The target was a protein phosphatase 2C domain-containing protein from Pseudomonadota.

Target sequence: MSWEHVSASVAGTSHIEAGIPCQDRCVAFITHQESRPWLAIFVADGAGSAECAEQGAEMAIEAAQTYFDALMHEPEFGLSDLLAVEFIKTIRERVYSAAAAEGKNARDFACTFLGLISSDLGTLAFQVGDGGIVLDVGNGLELAIPPMGGEYANMTYFVTDEDAIDHLETKPFAGHVERAAVFSDGVQRLAINLVDQKPHEPFFAPFFGVLSTIDDAKRSQLEPALIRFLSSEEVNRRTDDDKSMVIAVWRG

Starting minibinder: MSRRRRRSRSDSELEEEIEEAIEKLASMLVDLGHELGDDPEFIKEYFRIAEEFIRALVYEDDPEELYEALEELLEELERFERRFRRRRR

Backbone model:
């Protein structure tokens, strides 16, 4: 058995008003290391001040996916901060190279990056920047990486910063995720109680429920439904930023 | 123009009424979810109603049937809200 997943990105009202397209990118996919299924979820949020934010987010996702595909051919690899560093270095190499080829600075491609990879060998969550990774490996839903507290809550770090590795947060978990969600900061106020750093389970549970029993014939309707919810006025009243969200459930 | 005149309305009027129903449901669910937290007395019924809302968006292909499902869910959620708020007194 494997995971069911859905992802959506919607432009925030501030970007719609400015005529700017959504600068978030997200992907979820399942690949195999021989017969072992691996879930991968990547979310990148392009910096609003960056000239090439869309390109940066897209390249970050593509670089991570290419690197992960290469890992599937390795006899073994560790689920540790060292692997997370390799993901970020690979992303940086791709973006810095593209910036140089275009005669631009890396900061013109600035984006955040959130990654989650999972199999029966374990789970690794890692992140540079804001947004959130929520997961359940058998002990209930939890926030994998707590946000920076206090007065630094407004600071955003990018994979393109010279000190990006210093701001990389990682956390390994035993076992595969039974439920997971990864989202950009536009979703965070709906999804996380920032006081106690707990996922707001009423927000996620309806989506987990539908995914857990989705019929093959209706799978194509999941993304439109998520988009309709994320585009609602109540959601937009709570956030004017781009919103990206990936949700996954193990179907065992 | 009445949002409740389904039988004589155009396709664009029906779409507007559907979007209004979605907005009202989403608003109530977000607000109630925050107030409810993990309250064991109400959390399971909340999850059922919220899941049925998302399921309707995914499964109801016919706009008229979707609108009817959303209106039934709104009535159900309003009854849930009254019971939840009455308990807090």
């Amino acid at each position: 058995m494997s995971w069911e997943h859905v992802s959506a990105s919607v432009a925030g009202t501030s970007h719609i008003e400015a005529g700017i397209p959504c600068q978030d990118r997200c992907v979820a996919f399942i690949t195999h290391q021989e017969s072992r299924p691996w879930l991968a979820i990547f979310v990148a949020d392009g910096a609003g001040s960056a000239e090439c934010a869309e390109q940066g987010a897209e390249m970050a996702i593509e670089a991570a996916q290419t690197y992960f595909d290469a890992l599937m051919h390795e006899p073994e690899f560790g689920l540790s901060d060292l692997l997370a560093v390799e993901f970020i270095k690979t992303i940086r190499e791709r973006v810095y190279s593209a910036a140089a080829a275009e005669g631009k600075n890396a900061r013109d491609f600035a984006c955040t990056f959130l990654g989650l990879i999972s199999s029966d060998l374990g789970t690794l969550a890692f992140q540079v920047g804001d947004g959130g990774i929520v997961l359940d490996v058998g002990n209930g839903l939890e926030l994998a990486i707590p946000p920076m507290g206090g007065e630094y809550a407004n600071m955003t770090y990018f994979v393109t910063d010279e000190d990006a590795i210093d701001h990389l947060e990682t956390k390994p978990f035993a076992g595969h995720v039974e439920r997971a969600a990864v989202f950009s900061d536009g979703v965070q106020r709906l999804a996380i109680n920032l006081v106690d750093q707990k996922p707001h389970e009423p927000f996620f549970a309806p989506f987990f429920g539908v995914l857990s029993t989705i019929d093959d014939a209706k799978r194509s309707q999941l993304e439109p439904a998520l988009i309709r919810f994320l585009s609602s006025e109540e959601v937009n009243r709570r956030t004017d930023d781009d919103k990206s969200m990936v949700i996954a459930v193990w179907r065992g | 123009m009445s949002r409740r005149r389904r039988r004589s309305r155009s396709d664009s009027e029906l779409e507007e009424e559907i979007e209004e129903a979605i907005e009202k449901l989403a608003s109530m669910l977000v607000d109630l979810g925050h107030e409810l937290g993990d309250d064991p007395e109400f959390i399971k019924e909340y999850f059922r109603i919220a899941e049925e809302f998302i399921r309707a968006l995914v499964y109801e292909d016919d706009p008229e049937e979707l609108y009817e499902a959303l209106e039934e869910l709104l009535e159900e959620l309003e009854r849930f809200e009254r019971r939840f708020r009455r308990r807090r007194r």

Every structure and binding effect here came from model predictions, and experiments might show something different.

We begin on the binder's second helix, with E51L, R55K and L57T. Originally, E51 lay against the target's G209, R55 rested on V210 and hydrogen-bonded to T213, and L57 sat against A225. With these changes, predicted binding weakened sharply, and the starting design remained the current lead.

The new leucine reached the target's G209 and V210, but the lysine only grazed V210 and made no bond to T213. The threonine traded the A225 contact for a backbone hydrogen bond to the target's R228. Losing the arginine's bond or the leucine's nonpolar contact could have mattered, but the changes came together, so we could not tell.

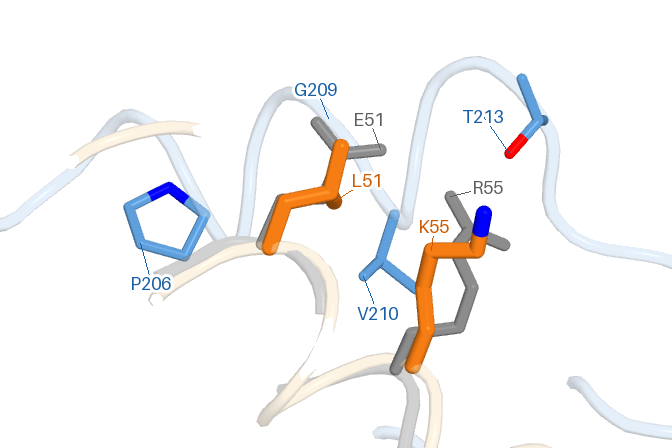
E51L and R55K beside the target's P206, G209, V210 and T213, with old side chains in gray, new ones in orange and target residues in blue. The close-ups each come from a single predicted structure, whose polar contacts are dashed; the text goes by what most predictions agree on, which may be fewer bonds.

The next step combined D31E, Y46Q and A50V. On the binder's first helix, D31 formed a salt bridge with the target's R238, close to the like-charged E234. On the second, Y46 and A50 lay against the target's P202 and P206, respectively. Introduced into this binder, the trio was a major setback for predicted binding.

Q46 and V50 still met their prolines, but E31 found no lasting partner. Glutamate carries the same charge as aspartate, yet its extra carbon may have misplaced that charge. The loss of an aromatic ring at 46, or the added bulk at 50, could also have contributed.

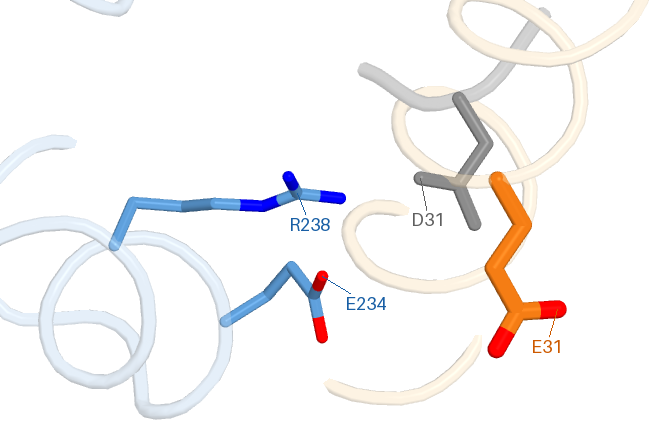
D31E near the target's E234 and R238.

Then came E51R on its own, reversing the charge of the binder residue that lay over the target's G209. Once it was in the sequence, predicted affinity was much lower.

The arginine merely brushed the target's P206, G209 and V210, a patch with no negative charge to receive it. The binder's R55 also lost its hydrogen bond to the target's T213. Positions 51 and 55 are a helical turn apart, so the glutamate may have been helping to hold R55 in place.

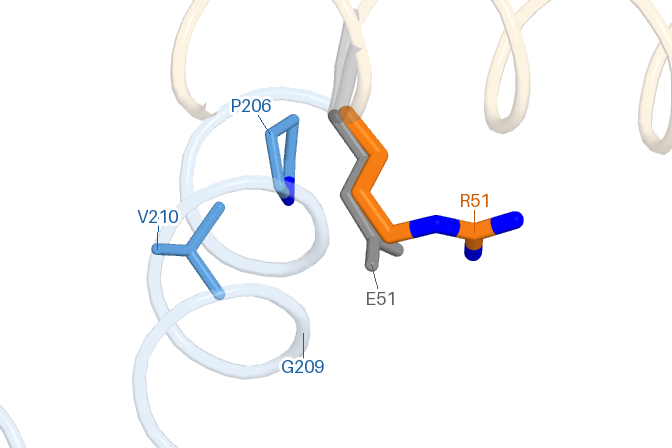
E51R beside the target's P206, G209 and V210.

Another step brought E19Y, R55H and L57D. The binder's E19, on the first helix, had a salt bridge to the target's R228, while R55 met V210 and T213, and L57 met A225. With this set, modelled binding fell steeply.

The whole binder shifted. H55 now lay against the target's E234, D57 hydrogen-bonded to H200, and Y19 had no consistent contact. Burying a carboxylate against alanine is generally costly, so L57D was a plausible cause of the move, though it was not tested alone.

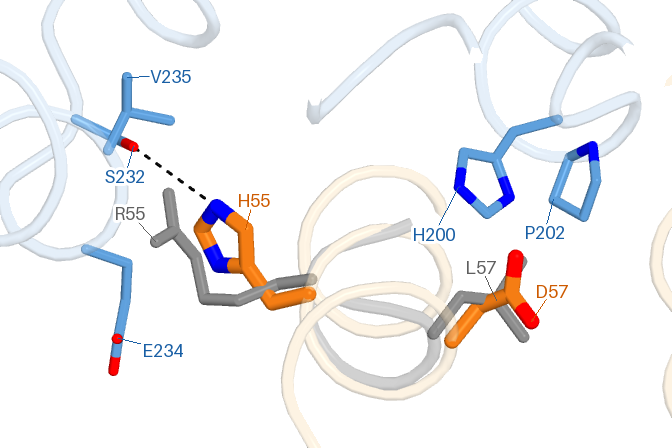
R55H and L57D, with the old binder laid onto the new pose, near the target's H200, P202, S232, E234 and V235.

We then returned to the binder's glutamate over the target's G209, with E51F. Introduced alone, it was predicted to be a large setback for binding.

The ring touched both G209 and V210 on the target, but the binder's R55 lost its hold on V210 and T213. As with arginine at 51, the cost may have come from disturbing that neighbor. A larger nonpolar contact was apparently not enough to compensate.

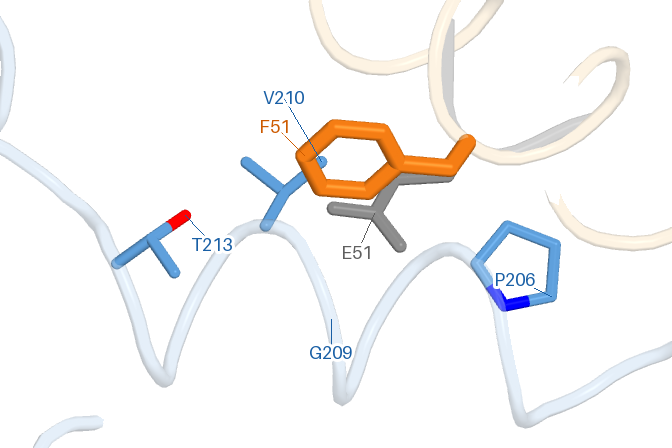
E51F beside the target's P206, G209, V210 and T213.

On the first helix, the next change was E23S. The binder's E23 pressed against the target's S232 and E233 and hydrogen-bonded to the backbone of E233, which put its charge near both E233 and E234. Once serine was in the sequence, computed affinity was higher, and this design became the current lead.

S23 formed a hydrogen bond to the backbone of the target's E234. The likely benefit was relief from repulsion: a small, neutral side chain could still bond to this acidic stretch without bringing another negative charge to it.

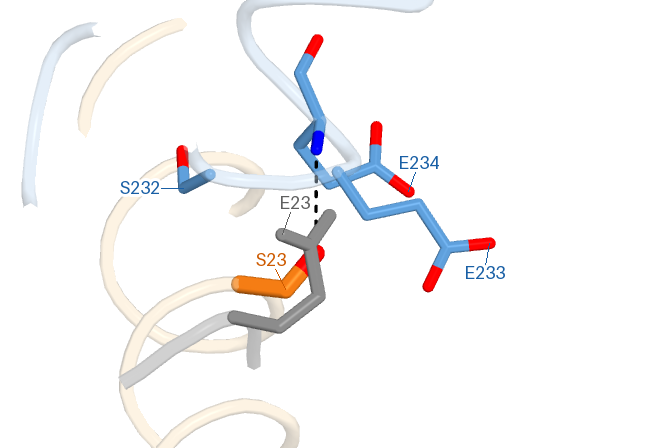
E23S beside the target's S232, E233 and E234.

With S23 carried forward, the next step made I22D, replacing a binder isoleucine that leaned against the target's R228. With this change, predicted binding weakened, and the current lead stood.

D22 kept the contact and even formed a salt bridge with R228. However, the binder's E19 lost its own bridge to that arginine, and S23 lost its bond to the target's E234. The aspartate seemed to take over an existing charge pair while giving up nonpolar surface, which suits the carbon stem of an arginine.

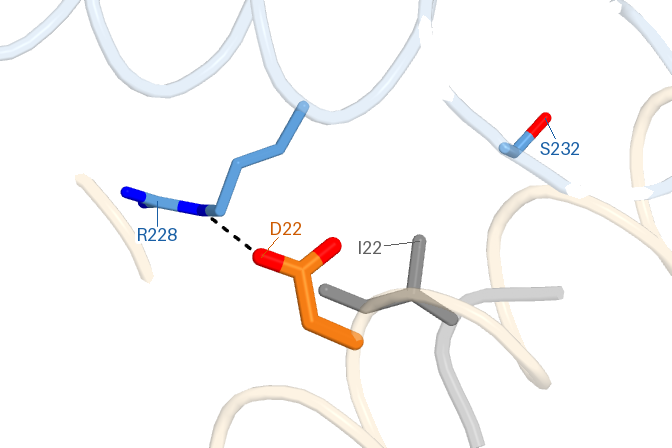
I22D near the target's R228 and S232.

S27R, V58Y and L66Q then changed all three binder helices. S27 lay against the target's E234, V58 nestled against Q221 and L222, and L66 just reached R228. Introduced into the current lead, they were a severe setback for modelled binding.

R27 gained a salt bridge with the target's E234, but also came near the positive R237. Y58 met A225 instead of the valine's partners, and Q66 made no steady contact. Meanwhile, the binder's L57 came off the target's A225, and its F53 came off F229. The tyrosine may have been too bulky here, although its effect could not be separated from the others.

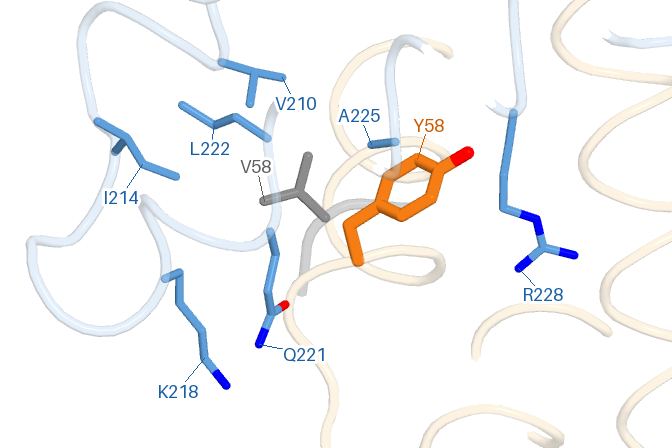
V58Y among the target's V210, I214, K218, Q221, L222, A225 and R228.

Next were A26V, V30Y and E51R. In the current lead, A26 skimmed the target's F229 and S232, V30 touched R238, and E51 lay over P206 and G209. Once these changes were in the sequence, predicted affinity was higher, and all three joined S23 in the new current lead.

V26 sat firmly against the target's F229 and E234, and Y30 reached L190 while keeping R238. R51 touched G209, and the binder's R55 again lost V210 and T213. Recall that E51R alone had been very unfavorable in the starting design. Fuller packing along the first helix may have outweighed that cost, or the arginine may have behaved differently in this setting. No single change could be given the credit.

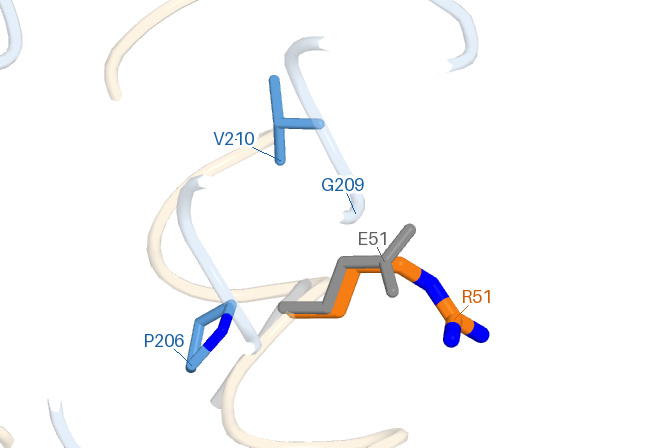
E51R beside the target's P206, G209 and V210.

From there came I18T, Y30D and L57F. The binder's I18 lightly touched the target's R228, Y30 lay against L190 and R238, and L57 still met A225. With these changes, predicted binding was far weaker, and the current lead stayed.

The variant could not be placed reliably on the target, so there were no new contacts to interpret. Aspartate removed a broad ring at 30, and phenylalanine may have crowded the space at 57, but both explanations were only guesses.

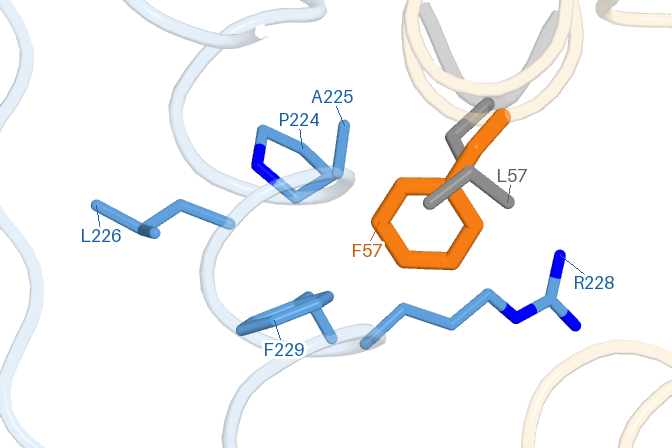
L57F, with the variant laid onto the earlier design's pose, near the target's P224, A225, L226, R228 and F229.

The following step was F47T, on the second helix, where the binder's ring covered the target's E201, P202 and A205. Introduced into this binder, it was a roughly neutral change for predicted binding, and was not carried forward.

T47 made no persistent contact with the target. The ring had looked well engaged, yet it apparently contributed little overall, and the contacts did not explain why.

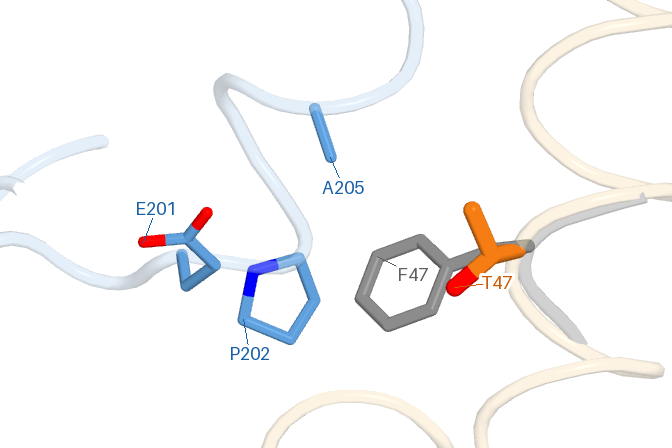
F47T beside the target's E201, P202 and A205.

E71W then altered a residue on the binder's third helix that had no regular contact with the target. Once it was in the sequence, computed affinity was essentially unchanged, and the current lead was retained.

The tryptophan found no partner either. Presumably the position was too far from the interface for even a large ring to matter.

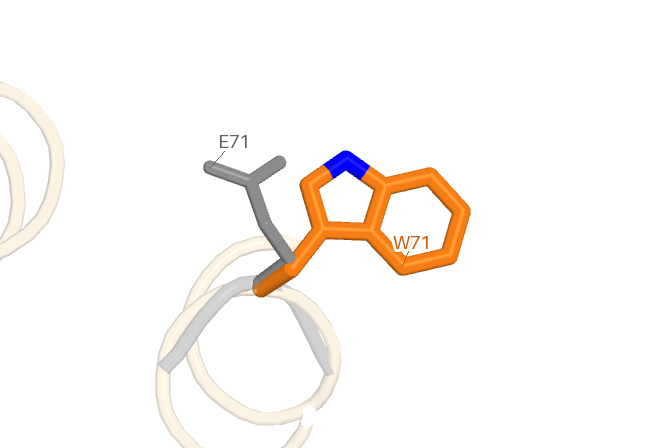
E71W, with no target residue close enough to be drawn.

Then came E19N, F47Y and E72D. The binder's E19 was paired with the target's R228, F47 covered E201, P202 and A205, and E72 had no steady partner. With these changes, predicted binding held about steady, leaving the current lead in place.

N19 lost the salt bridge, Y47 kept P202 and A205, and D72 stayed out of contact. The binder's I54 also picked up the target's F229. The bridge from 19 thus seemed dispensable, unless that new contact compensated for it.

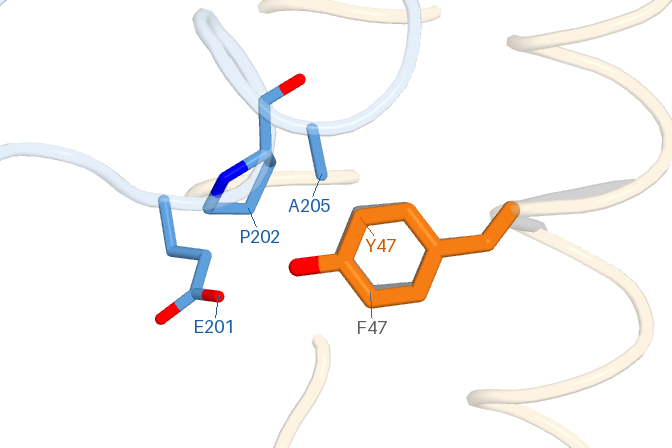
F47Y beside the target's E201, P202 and A205.

E19N appeared again, now with S27G and A50S. In the current lead, these binder positions met the target's R228, E234 and P206, respectively. Introduced together, the changes were about neutral for modelled binding, and none was kept.

N19 only grazed R228, G27 lightly touched the target's E234 and R238, and S50 stayed against P206. This again suggested that 19 did not need its charge, and that small residues could serve at 27 and 50.

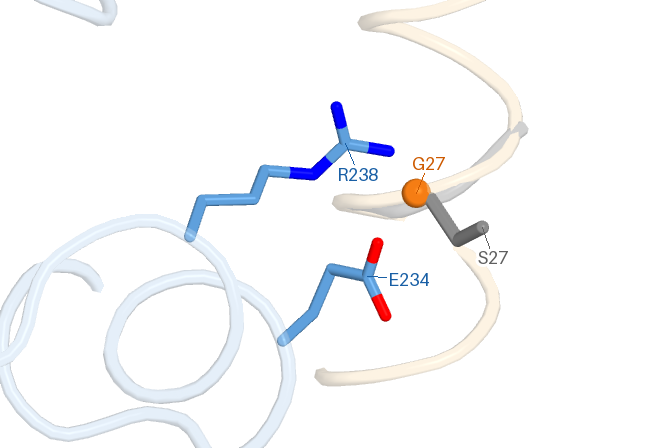
S27G near the target's E234 and R238.

Another combination was E19D, Y30L and A50S. The binder's E19 bridged to the target's R228, Y30 spanned L190 and R238, and A50 rested on P206. Once these changes were in the sequence, predicted affinity was much the same, and the current lead held.

D19 preserved the salt bridge and S50 the proline contact, while L30 kept R238 but no longer reached L190. A sizeable nonpolar residue therefore seemed adequate at 30, at least in this combination.

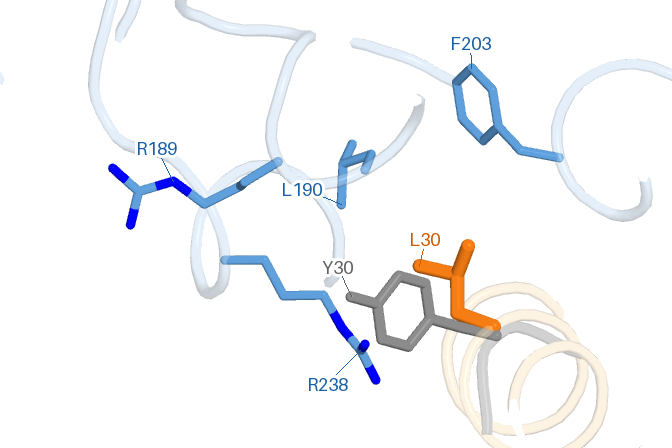
Y30L near the target's R189, L190, F203 and R238.

The best design overall carried E23S, A26V, V30Y and E51R. It was predicted to bind far better than the starting design, and its interface was modelled with confidence.

Final minibinder: MSRRRRRSRSDSELEEEIEEAISKLVSMLYDLGHELGDDPEFIKEYFRIAREFIRALVYEDDPEELYEALEELLEELERFERRFRRRRR

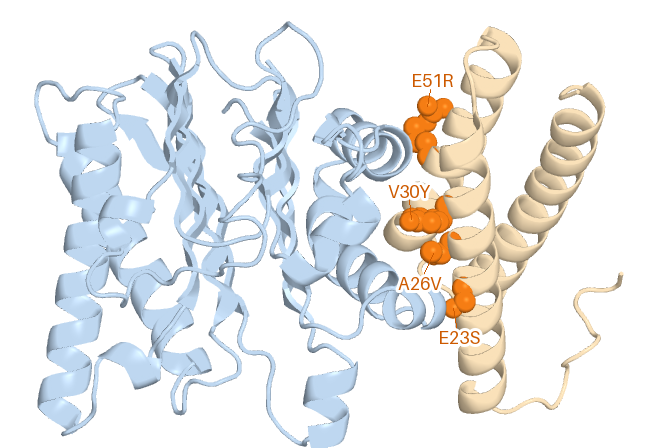
The whole final complex, with the target in pale blue, the binder in pale orange and the side chains that differ from the start as orange spheres.

So what did this target want? Along the binder's first helix, the predictions favored a small, neutral hydrogen-bonding residue at 23, facing the target's acidic E233 and E234, and isoleucine over aspartate at 22, against R228. They also favored valine at 26 against the target's F229, together with tyrosine or leucine at 30 against R238, although these were only tested in combinations. The binder's D31 kept its salt bridge to R238.

On the second helix, the binder's F53, I54, L57 and V58 formed a nonpolar face against the target's F207, V210, L222, A225 and F229. The binder's Y59 hydrogen-bonded to the target's D215, and its D61 paired with K218. Positions 53, 54, 59 and 61 were never varied, so their importance rested on contacts alone. Every design that altered 57 or 58 fared much worse, always with other changes present, which made leucine and valine the safer choices.

The predictions left room for variation at binder positions 19, 47 and 71, and for small residues at 27 and 50. They argued against negative charge at 22 or 23, and against putting arginine or phenylalanine at 51 as a lone change, since arginine there accompanied a gain only when the first helix had changed too.